# Mutations in a minibinder against an acyl dehydratase

The binder covered a surface of the target, an acyl dehydratase from Pseudomonadota, formed by the end of a helix, the loop following it, and neighbouring strands and loops. All structures and binding effects described here were computed, not measured.

Target sequence: MTDQRLHFEEISVGMAWETGGIQVTEAHLLAFAGLSGDFYEIHMDDAYAQKLGYPGRVAHGILGLAMADGLKNRAQTQLAAIVSLGWRWRFTGPILIGDRLQAGIRVTALRPTRHADRGIVTLGFELRTQRGDVVQEGENDMMVHRRTGGATGSAGQPSHPAMPR

Starting binder, 75 residues: MARGKRFRSLAGFFLSMYEEDPEGFRESARDTAEEYLKRKGLDTSPENIERYAREFVRAVREGNEEIVREIAHII

The two are predicted to dock like this:
Amino acid sequence: MTDQRLHFEEISVGMAWETGGIQVTEAHLLAFAGLSGDFYEIHMDDAYAQKLGYPGRVAHGILGLAMADGLKNRAQTQLAAIVSLGWRWRFTGPILIGDRLQAGIRVTALRPTRHADRGIVTLGFELRTQRGDVVQEGENDMMVHRRTGGATGSAGQPSHPAMPR
Amino acid sequence: MARGKRFRSLAGFFLSMYEEDPEGFRESARDTAEEYLKRKGLDTSPENIERYAREFVRAVREGNEEIVREIAHII
């Protein structure tokens, strides 16, 4: 069976796609509070959040990051990922119960490695609500398989006598 | 649920609230400032609450994201 995921050689800076959506529910906030131990009232109590100027309870910022990663992993476009190397992430607006989140993902950088079988891809994210608001943004560094890692493998080796003339 | 303008920052989110109801926003800003002062163990006199509330409103209007994030403590 042919691997349909994008391998390092098939990825270009500027490639972009959209994920599906997830609706944020009260159950998500309660479960994440229980999991994380973060019971700050802005996440737990509508009246408290409203006193501070929000329409109601605000999702944990870290929950938004977790949902963005989940959306990436369920998108139609998939990378031949080995491992996530890390995230750089900013919370740029509130996520409210009832919001539908969707991520825009774009390849912002490619870094060949010395290993013949892999490279590093940087994915840029915009996490948006159904209104088009960008509520979180950042980057994820991914180590990704090459398809042809054995033959000429390393960054810096001469490539095939390939088509560009 | 609130119906703000599209935004790409926390300051932008609050700015839309301010523009919709400036006096209501100033009232919520005093509550936000009081919570911030309590968290920092700082003086919560009415004078100091009002001072920090004004700073928060100013930061929102000027798009000073660092100050808005510090005082609002959204995470």

Binder residues 7 to 10 formed backbone hydrogen bonds with target T92, D133 and V134. The binder's first helix lay against target Y54 and P94, and its second reached target Y48 and K51. Each trial made one mutation in the incumbent, the best design so far, and was compared with it.

## I to W at position 74

Binder I74, in the C-terminal loop, rested against target P94. Tryptophan was predicted to improve binding and was kept. It only grazed target I42 and H43, while binder T32 gained a hydrogen bond to the backbone of target L52 and binder F7 lost contact with target G93. The benefit may have been indirect.

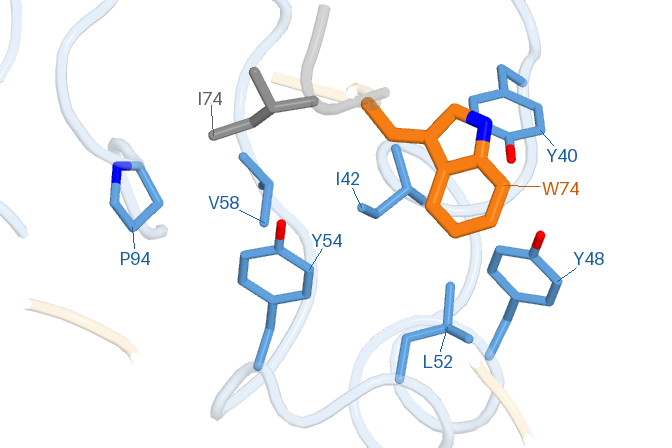
I (gray) to W (orange) at position 74, with target residues including I42, Y54 and P94 in blue. Here and below, any dashes link polar atoms that lie close in one sampled model; a bond that most other predictions lack is treated as absent in the text.

## L to F at position 10

Binder L10, in the first helix, shared a backbone hydrogen bond with target T92. Predicted affinity increased with phenylalanine, which joined the incumbent. F10 kept that bond and packed against target F91, T92, G93 and P94, although binder M17 lost contact with target P55. The flat ring probably covered this stretch better than leucine could.

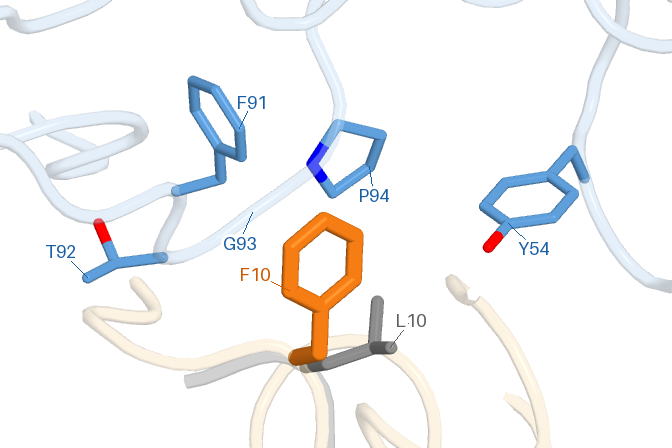
L to F at position 10, with target F91, T92, G93 and P94.

## R to H at position 39

Binder R39, in the second helix, lay against target Y40 and hydrogen-bonded to it. Histidine left predicted affinity about the same, and the incumbent stood. H39 made no steady contact with the target, suggesting that the arginine's contacts contributed little.

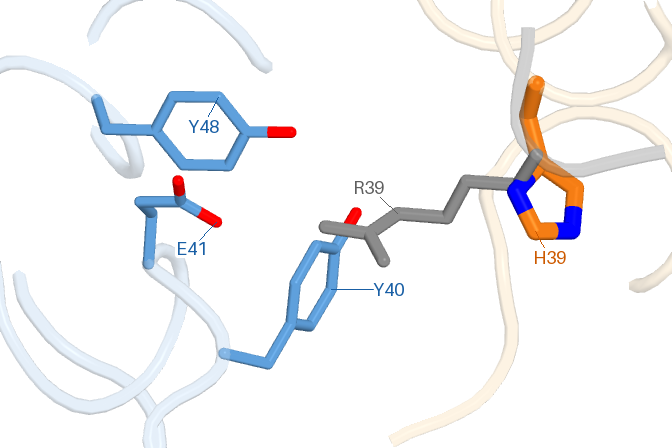
R to H at position 39, with target Y40, E41 and Y48.

## E to I at position 65

Binder E65, in the fourth helix, had no lasting contact with the target. The isoleucine variant came out far behind in the prediction and was dropped. It could not be placed reliably on the target, so contacts offered no explanation. Replacing a charge with a branched hydrophobic group may have disturbed the binder's own fold.

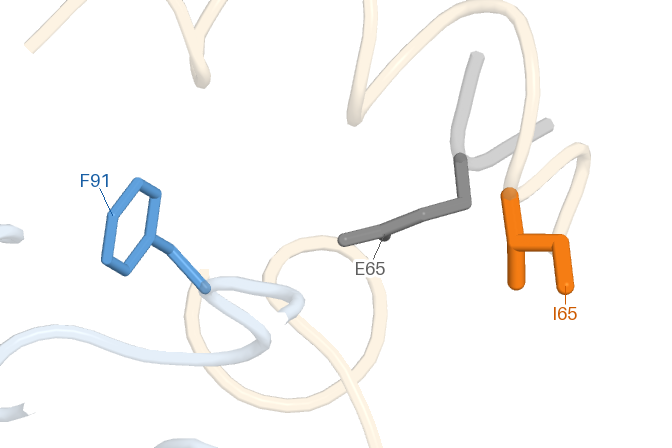
E to I at position 65, with target F91.

## F to M at position 10

Binder F10 covered target residues F91 to P94. Methionine was predicted to impair binding and was not kept. It retained the backbone bond and most of the packing, but touched target Y54 instead of F91. A flexible chain probably fitted less snugly than a rigid ring.

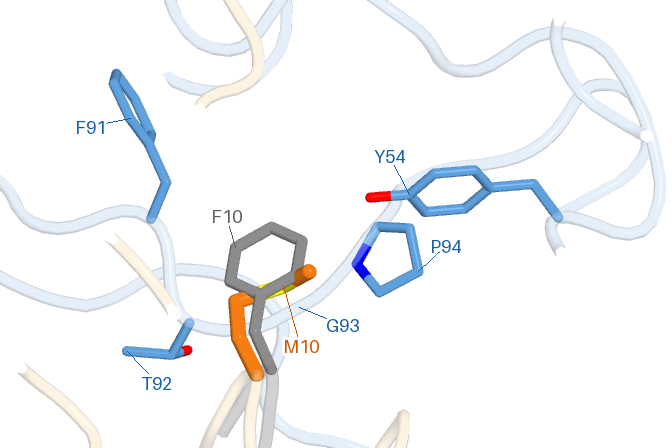
F to M at position 10, with target Y54, F91 and P94.

## R to I at position 39

Binder R39 still packed and hydrogen-bonded with target Y40. Predicted affinity decreased with isoleucine, so arginine stayed. I39 only brushed Y40, while binder M17 regained target P55. Since histidine had shed the Y40 contacts without penalty, the cost may have come from placing a β-branched residue in a helix.

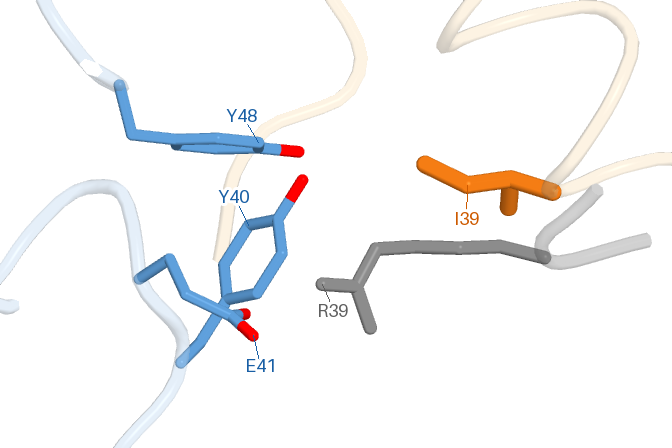
R to I at position 39, with target Y40, E41 and Y48.

## M to R at position 17

Binder M17, in the first helix, made marginal contact with target G53. Arginine came out ahead in the prediction and was carried forward. It hydrogen-bonded to the G53 backbone and lay against target P55, and binder R8 gained a salt bridge with target E137. Arginine's long stem and hydrogen-donating tip likely suited a loop offering a proline ring and a backbone carbonyl.

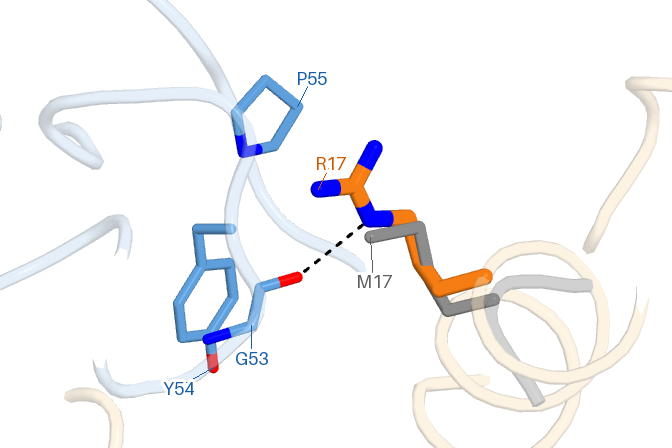
M to R at position 17, with target G53, Y54 and P55.

## F to A at position 10

The ring of binder F10 lay along target F91 to P94. With alanine, the design was far less likely to bind, by the model, and was discarded. Only the backbone bond to target T92 survived at this position. The lost packing probably outweighed a new contact between binder W74 and target Y54.

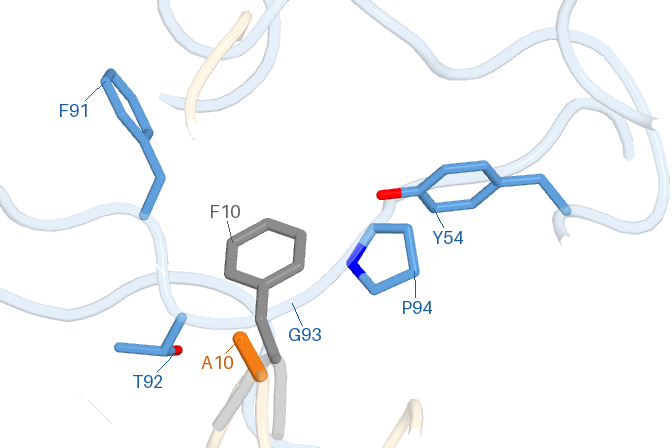
F to A at position 10, with target F91, T92, G93 and P94.

## F to L at position 13

Binder F13, in the first helix, bridged target Y54 and P94. Predicted affinity decreased sharply with leucine, and phenylalanine stayed. L13 touched target Y54 and P55 but not P94, while binder F10 and F14 gained target Y54 and G53, respectively. Binder F7 lost its backbone bond to target V134, and binder R8 lost target E126 and V134. The smaller side chain apparently let the binder shift away from that side of the site.

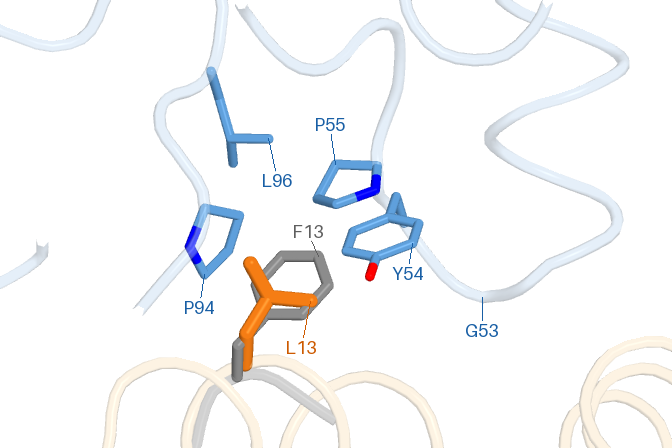
F to L at position 13, with the old binder laid onto the new pose beside target Y54, P55 and P94.

## F to V at position 7

Binder F7, in the N-terminal loop, touched target P94, D133 and V135. Valine made no appreciable difference to predicted binding and was not adopted. V7 lost P94 and V135 but kept the D133 packing and the backbone bonds to target D133 and V134, while binder F13 gained target P55. The backbone seemed to matter more here than the ring.

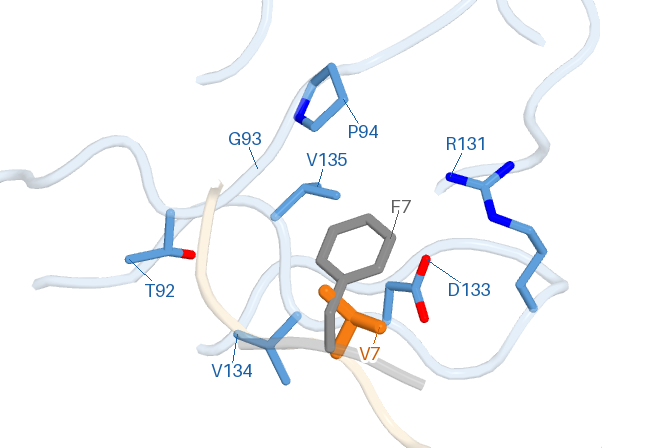
F to V at position 7, with target P94, D133, V134 and V135.

## R to P at position 6

Binder R6, in the same loop, sat against target G132. Proline was expected to help binding and entered the incumbent. It made the same contact, and binder R8 lost its salt bridge with target E137, so contacts did not explain the gain. Proline may have stiffened the loop in a suitable shape.

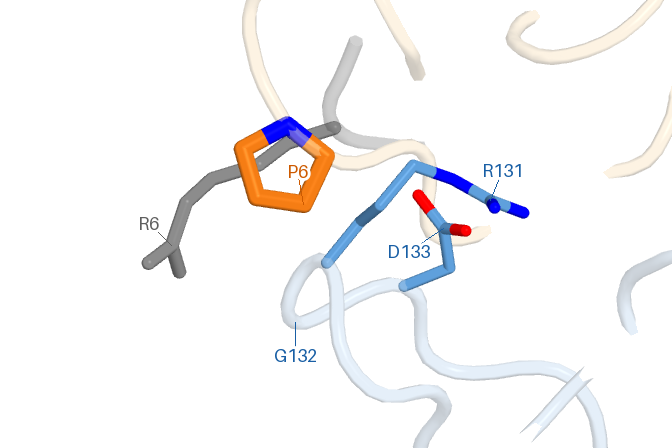
R to P at position 6, with target R131, G132 and D133.

## F to Q at position 10

Binder F10 still spanned target F91 to P94. Glutamine was expected to hurt binding and was rejected. Q10 kept its contacts with target T92 and added a hydrogen bond to the F91 backbone, but no longer packed against F91, G93 or P94. The polar bond apparently did not replace the ring's coverage.

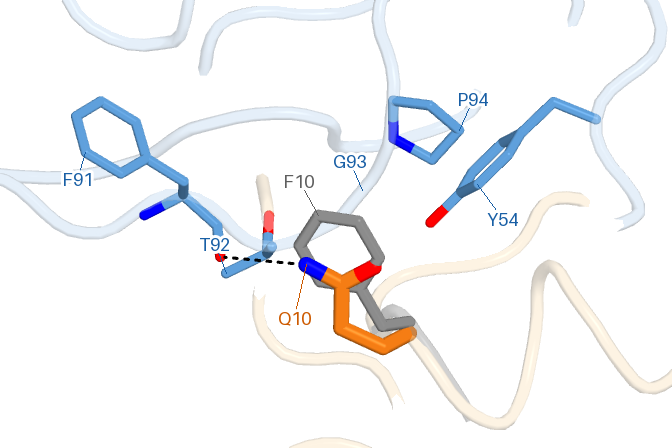
F to Q at position 10, with target F91, T92, G93 and P94.

## S to M at position 28

Binder S28, in the second helix, lightly touched target K51, L52 and G53. Methionine came out behind in the prediction, and serine remained. M28 packed against L52 and G53, and binder R17 also gained packing with G53. These added contacts did not explain the loss, though crowding was possible.

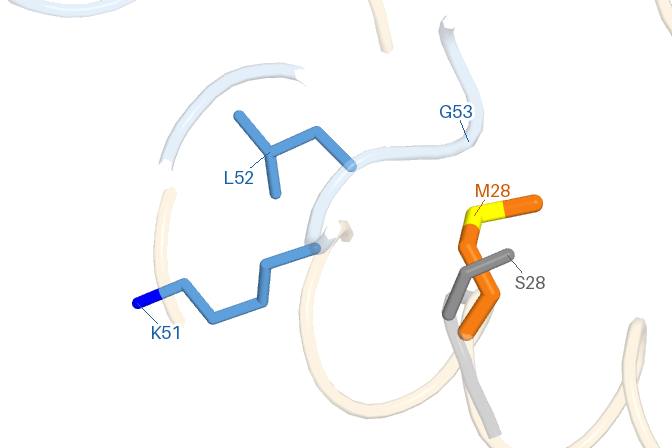
S to M at position 28, with target K51, L52 and G53.

## W to I at position 74

Binder W74 by now only skimmed target Y40. Restoring isoleucine was predicted to improve binding, and this variant became the incumbent. I74 made just a glancing contact with target Y54, which did not explain the gain. Since the opposite mutation had been favored earlier, the preference may have depended on the rest of the binder.

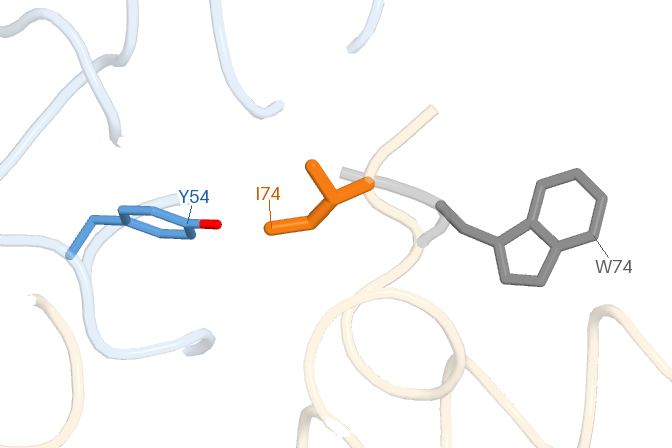
W to I at position 74, with the old binder laid onto the new pose beside target Y54.

## R to M at position 8

Binder R8, in the N-terminal loop, formed a salt bridge with target E126 and rested on target V134. Predicted affinity decreased with methionine, so arginine was retained. M8 kept only the V134 contact. Elsewhere, binder P6 reached target D133, and binder E35 and R39 hydrogen-bonded to target Y48 and Y40, respectively. Losing the charge pair probably outweighed these gains.

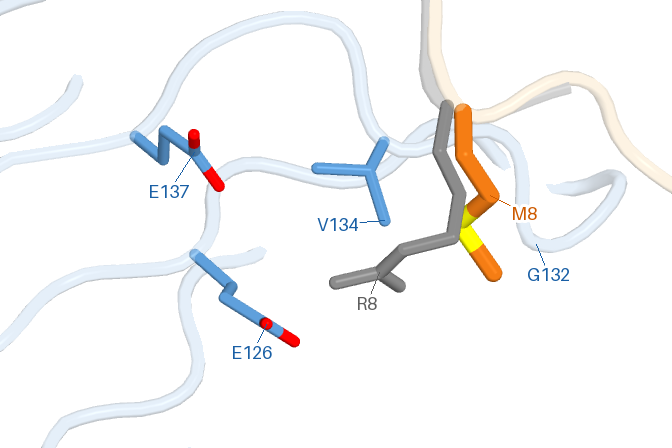
R to M at position 8, with target E126, V134 and E137.

## F to W at position 14

Binder F14, in the first helix, leaned on target Y54. Tryptophan was predicted to impair binding and was not kept. W14 touched target L52 and G53 as well as Y54, and binder I75 reached target H43. The wider contact did not account for the result, though the larger ring may have fitted awkwardly.

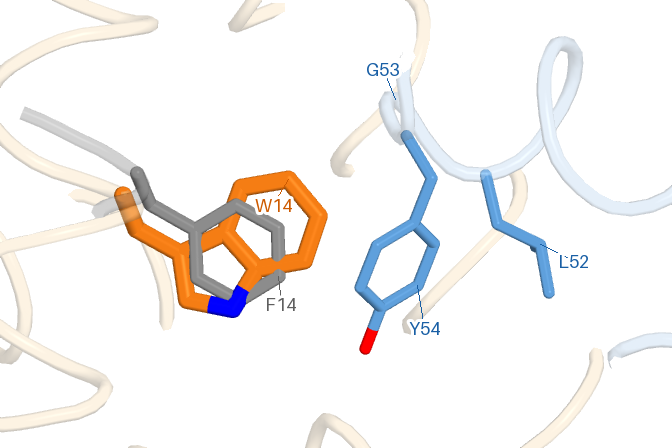
F to W at position 14, with target L52, G53 and Y54.

## The final design and the target's preferences

The best design came out far ahead of the start in the prediction. It carried R to P at position 6, L to F at position 10 and M to R at position 17, with position 74 back at isoleucine.

Final binder: MARGKPFRSFAGFFLSRYEEDPEGFRESARDTAEEYLKRKGLDTSPENIERYAREFVRAVREGNEEIVREIAHII

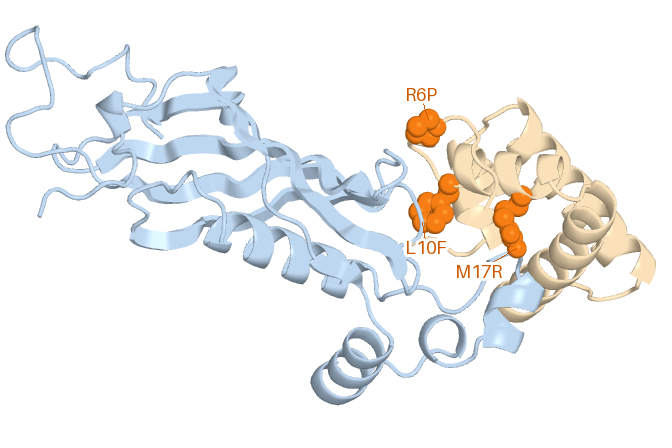
The final complex, with the target pale blue, the binder pale orange and side chains that differ from the start as orange spheres.

The predictions favored an interface carried by the binder's N-terminal loop and first helix. In the loop, they favored proline at position 6 and a positive side chain at position 8, facing target E126. Position 7 accepted phenylalanine or valine with its backbone bonds intact. In the helix, they favored phenylalanine at position 10 over target F91 to P94, at position 13 between target Y54 and P94, and at position 14 against Y54, with arginine at position 17 reaching the backbone of target G53.

They disfavored non-aromatic replacements at binder positions 10 and 13, extra bulk at positions 14 and 28 near target L52 and G53, and isoleucine at helical positions 39 and 65. Added contacts alone did not reliably increase predicted affinity.